# Reshaping a minibinder against a Corynebacterium IrrE-like protein

The surface our binder covers is mostly helical, a hydrophobic patch with charged side chains around its rim. It belongs to an IrrE N-terminal-like domain-containing protein from Corynebacterium.

The target sequence: MIDALIDVAEARGYQVRWHLGGPKAAWLPHQRAVTLRHGMSDADTLCALAHELGHAHYGDPPGCDPACEQRADRFAARLLISPVEYAAAERAYGPHAAHIAHELGVTVHLVHVWRTMTHIQITA

The starting minibinder, 68 residues long: GEEELRALYARIRSLGDYIDMDNPDERSLFLGLLHMVNLAIITGEETAAEIRARPDYQEFRRIVDARQ

Every structure and outcome we discuss is a computed prediction, with nothing measured at the bench.

The binder lays its second helix across the patch, while its first helix reaches target S82 and E85. At each step we make one substitution in the current lead, the best design so far, and compare the two.

## I42->A

I42->A is predicted to be severely damaging. From the second helix, isoleucine rests against target F75, R78 and L79. With alanine, the binder cannot be placed reliably, probably because a methyl group is too small to cover that surface.

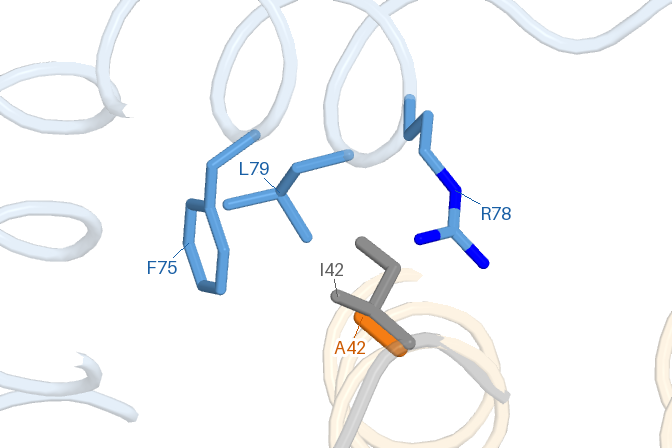
I42->A overlaid on the earlier pose near target F75, R78 and L79, with the old side chain gray, the new one orange and target residues blue. In every panel, a dashed line is a polar contact in that particular model; the text counts only contacts that most of the models share.

## L39->Y

L39->Y comes out behind in the prediction. One turn from binder I42, this leucine nestles among target R12, F75 and L79. Tyrosine leaves the docking uncertain; its ring and hydroxyl may fit poorly there.

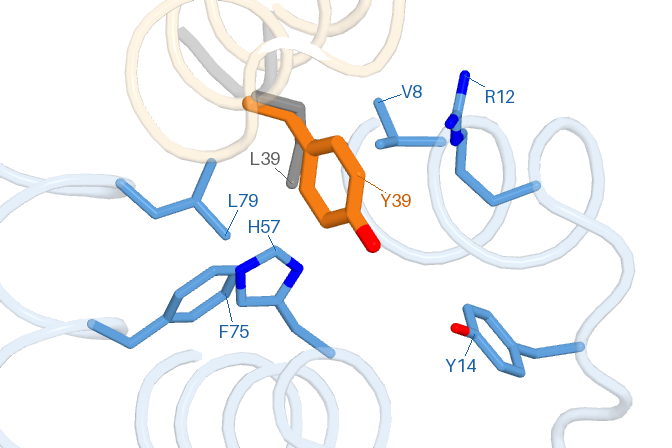
L39->Y amid target R12, H57, F75 and L79.

## L31->M

L31->M is predicted to be tolerated, without gain, so leucine stays. This second-helix position trades contact with target M1 for a graze of target A4, while binder R13 loses its packing against target E85. The exact shape here seems to matter little.

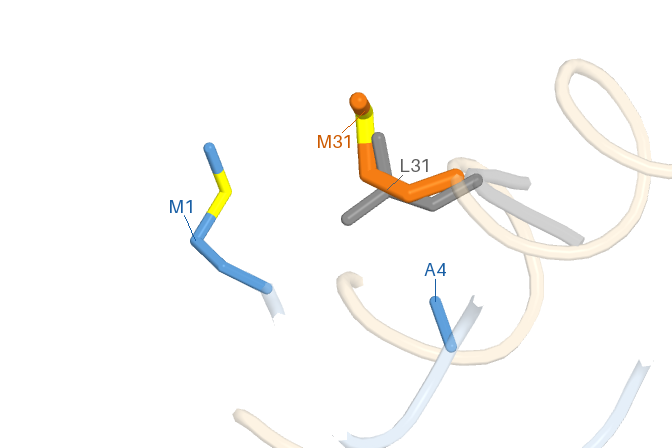
L31->M beside target M1 and A4.

## R13->I

The calculation strongly disfavors R13->I. Arginine reaches from the first helix to lie against target E85 and form a salt bridge. The variant has no dependable placement, perhaps because a branched hydrocarbon is a poor partner for a carboxylate.

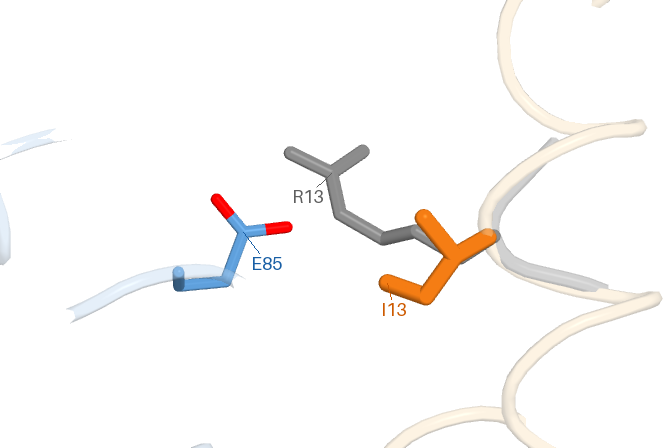
R13->I superimposed on the earlier pose, facing target E85.

## L39->K

L39->K falls far behind in the prediction. Leucine's fit against target R12, F75 and L79 gives way to an unresolved arrangement. Lysine would put a positive charge beside hydrophobic groups and an arginine, which is likely costly.

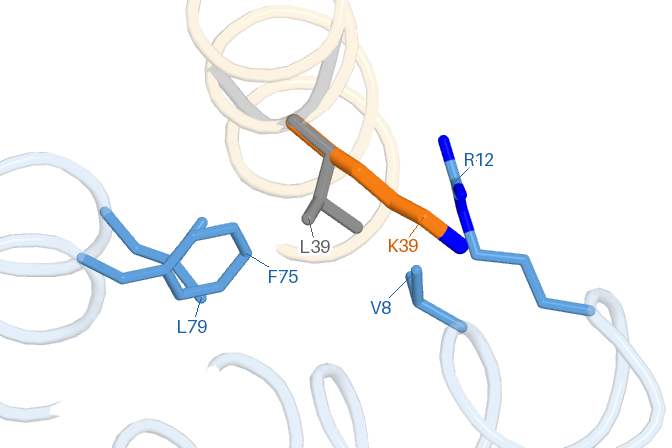
L39->K on the earlier pose, with target V8, R12, F75 and L79.

## H35->L

H35->L is predicted to be highly advantageous, and it enters the current lead. Histidine, midway along the second helix, touches target A4 and L5. Leucine keeps both and adds target M1 and L79, suggesting that this nonpolar surface prefers a hydrocarbon to a polar ring. Nearby, binder M36 picks up target V8 and binder T43 meets target F75, although binder N38 stops packing against target L79.

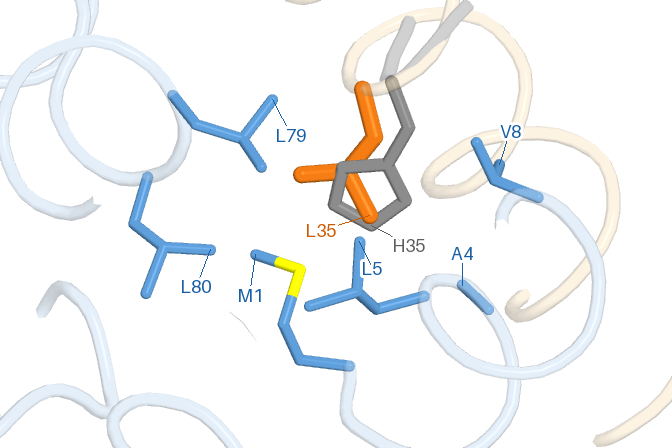
H35->L among target M1, A4, L5 and L79.

## E45->Y

E45->Y is heavily disfavored by the calculation. This loop glutamate forms a salt bridge with target R12. Tyrosine instead leans on target R12 and H57 and hydrogen-bonds to the histidine. Those contacts do not explain so large a setback, though the ring may be awkward to accommodate.

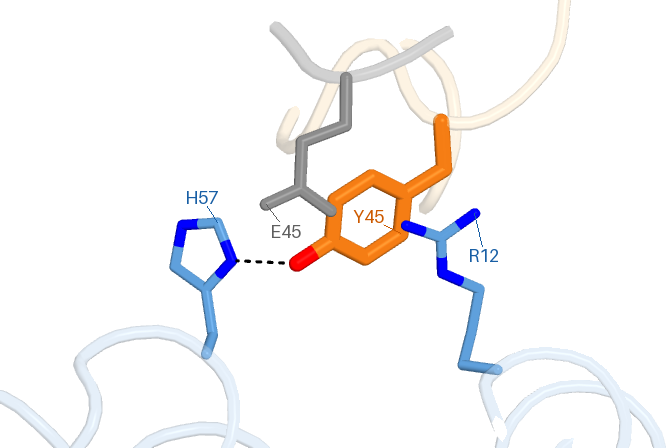
E45->Y next to target R12 and H57.

## M36->L

M36->L is predicted to be damaging. Both side chains reach target V8 from the second helix, so the contacts offer no explanation. Possibly a flexible, unbranched chain sits more comfortably here.

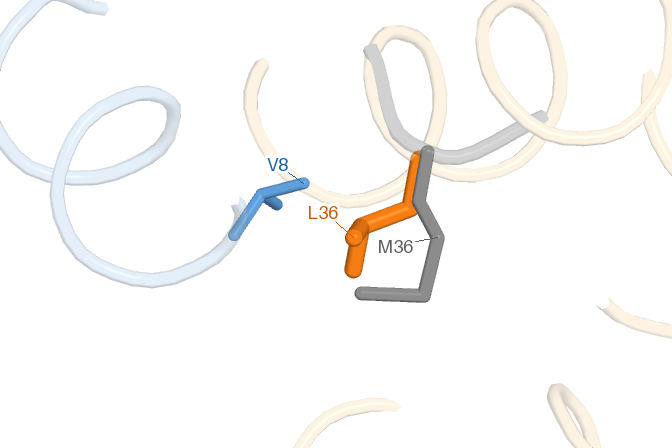
M36->L opposite target V8.

## L39->G

With L39->G, the design comes out far behind in the prediction. The side chain that meets target R12, F75 and L79 is gone, and no trustworthy complex emerges. Glycine probably leaves a hole, and may also loosen the helix.

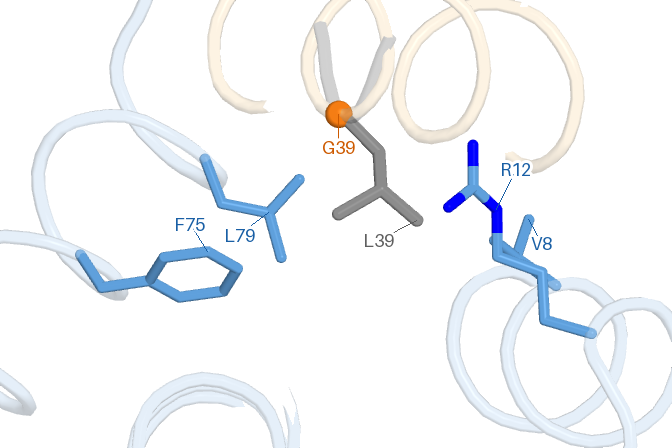
L39->G overlaid on the earlier pose, near target V8, R12, F75 and L79.

## R13->K

R13->K comes out level in the prediction, and we keep arginine. Lysine preserves the salt bridge to target E85 but gives up packing against target V84 and E85. Binder Y9 loses its hydrogen bond to target S82, while binder E45 gains one to target H57. Another polar partner for the target's glutamate apparently suffices.

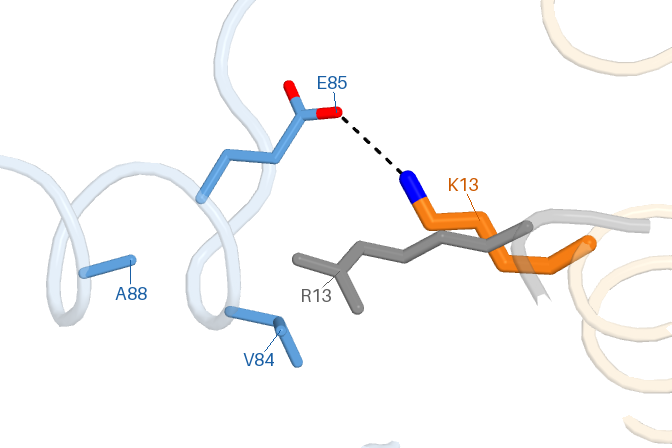
R13->K alongside target V84, E85 and A88.

## I42->Q

I42->Q is predicted to be very damaging. Glutamine still touches target F75 and R78, even hydrogen-bonding to the arginine, but loses target L79. The hydrogen bond from binder Y9 to target S82 also goes. A new polar contact seems a poor exchange for isoleucine's hydrophobic coverage.

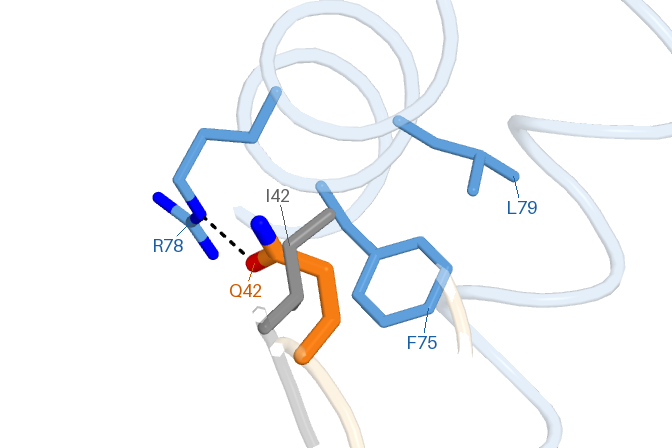
I42->Q against target F75, R78 and L79.

## E45->A

The calculation is indifferent to E45->A, so glutamate stays. Alanine loses the salt bridge with target R12 and makes no lasting contact. Binder N38 regains packing against target L79, as binder T43 leaves target F75. The bridge looks dispensable, which points to tyrosine itself as the earlier problem.

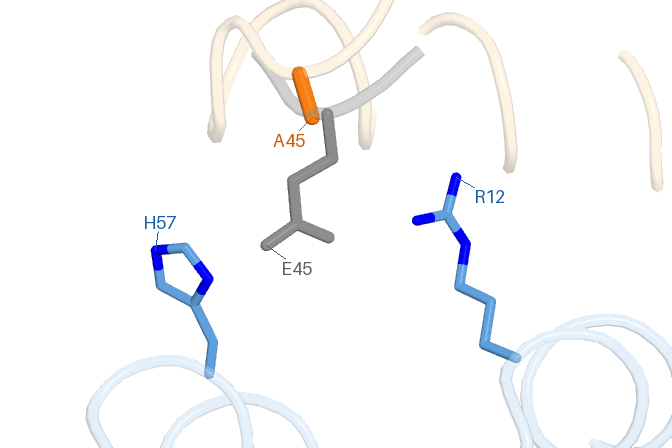
E45->A near target R12 and H57.

## L39->K

L39->K, now made alongside binder L35, is again strongly disfavored by the calculation. Without leucine against target R12, F75 and L79, the binder's position is uncertain. Better packing one turn away apparently cannot offset a charge here.

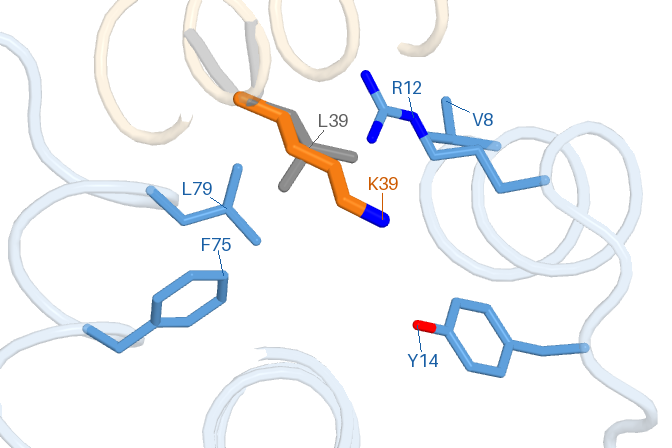
L39->K mapped onto the earlier pose, with target R12, Y14, F75 and L79.

## L39->Q

L39->Q is predicted to be deeply damaging. No reliable arrangement replaces leucine's contacts with target R12, F75 and L79. Since glutamine is neutral, charge cannot be the whole story: the site seems to want a nonpolar side chain of about leucine's size.

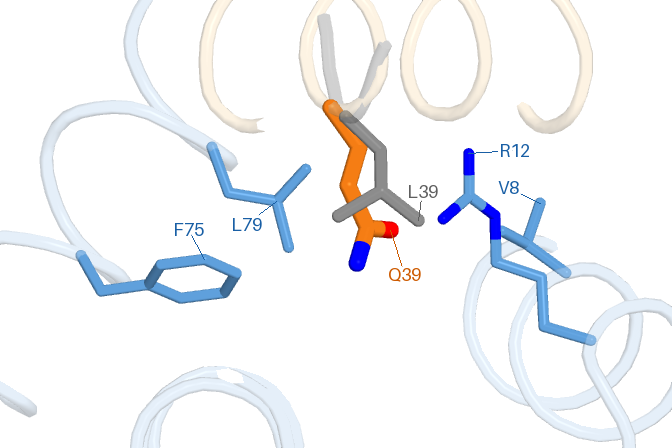
L39->Q set on the earlier pose beside target V8, R12, F75 and L79.

## S28->R

S28->R comes out ahead in the prediction, and we carry it forward. Serine, early in the second helix, only brushes target D3, A4 and D7. Arginine lies against target D3 and forms a salt bridge with target D7, although binder L35 slips off target M1. Length and positive charge plausibly suit this acidic edge.

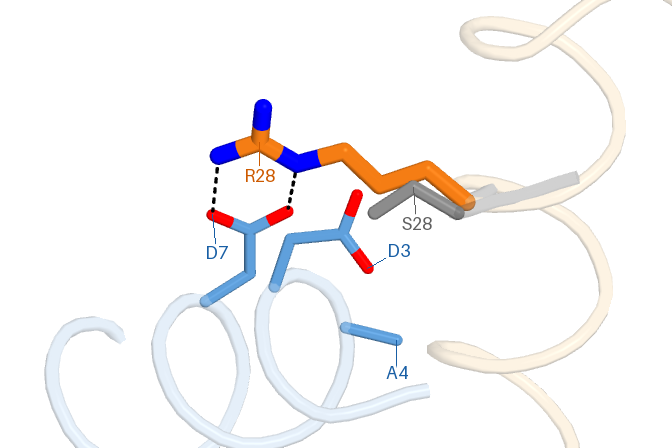
S28->R facing target D3, A4 and D7.

## M36->K

M36->K is favored by the calculation and joins the current lead. Lysine touches target V8 as methionine does, consistent with a preference for long, unbranched chains.

Elsewhere, binder Y9 gains contact with target E85, and binder L35 recovers target M1. Against that, binder N38 loses a hydrogen bond to the backbone of target R78, binder T43 parts from target F75, and binder E46 loses a salt bridge with target R12. This mixed exchange gives no clear cause for the gain.

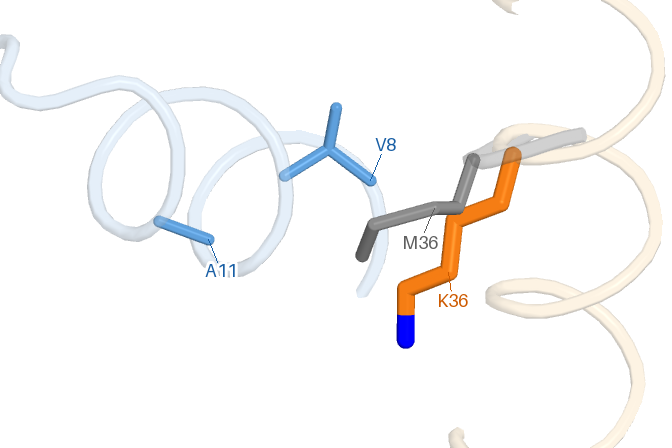
M36->K beside target V8 and A11.

## L31->Y

L31->Y is predicted to be tolerated, leaving the current lead unchanged. Tyrosine meets target M1 just as leucine does, so there appears to be room for a ring but no reward for it.

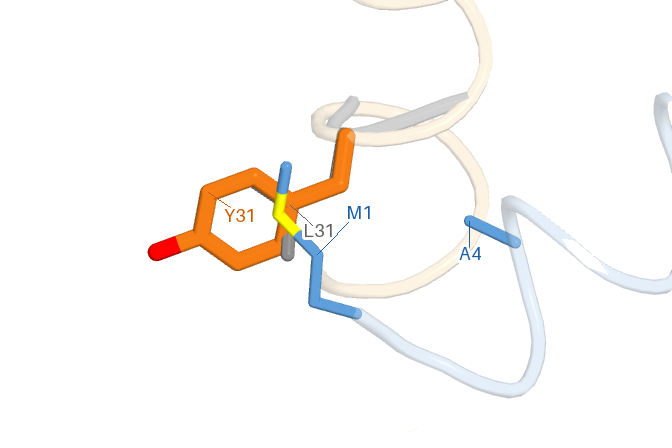
L31->Y with target M1 and A4.

## Y9->K

Y9->K comes out behind in the prediction. From the first helix, tyrosine hydrogen-bonds to target S82 and rests against target S82 and E85. Lysine holds no persistent contact despite the nearby acid, suggesting that the rigid ring and its hydroxyl serve better than a charge.

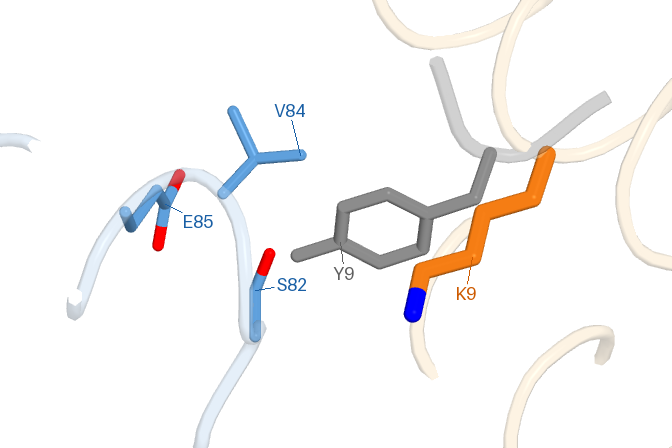
Y9->K near target S82, V84 and E85.

## R13->H

R13->H makes little difference to the prediction, and arginine remains. Histidine keeps the packing against target V84 and E85 without the salt bridge, and binder L35 gains target V8. A polar residue here can apparently manage through either packing or charge pairing.

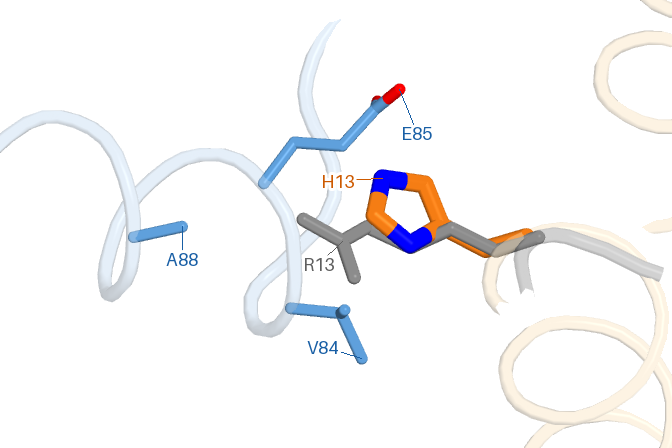
R13->H next to target V84, E85 and A88.

## H35->L + S28->R + M36->K

The best design overall combines H35->L + S28->R + M36->K. It comes out far ahead of the start in the prediction, with a confidently modelled interface.

Its sequence: GEEELRALYARIRSLGDYIDMDNPDERRLFLGLLLKVNLAIITGEETAAEIRARPDYQEFRRIVDARQ

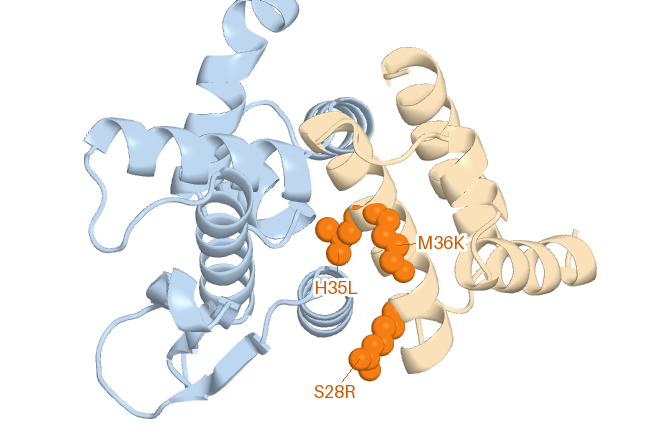
The whole final complex, with the target pale blue, the binder pale orange and the side chains from H35->L + S28->R + M36->K as orange spheres.

So what does this target want from a binder? The predictions favor a hydrophobic stripe of L35, L39 and I42 along the binder's second helix, converging on target L79 and extending to target L5 and F75. Around it, they favor arginine at binder position 28 facing target D7, lysine at 36 against target V8, and tyrosine at 9 against target S82. Binder position 13 does best with a polar partner for target E85, whether arginine, lysine or histidine. Binder position 31 accepts leucine, methionine or tyrosine, and 45 can do without its salt bridge.

The binder substitutions to avoid, by these calculations, are small or polar residues at 39 and 42, tyrosine at 39 or 45, isoleucine at 13, leucine at 36 and lysine at 9.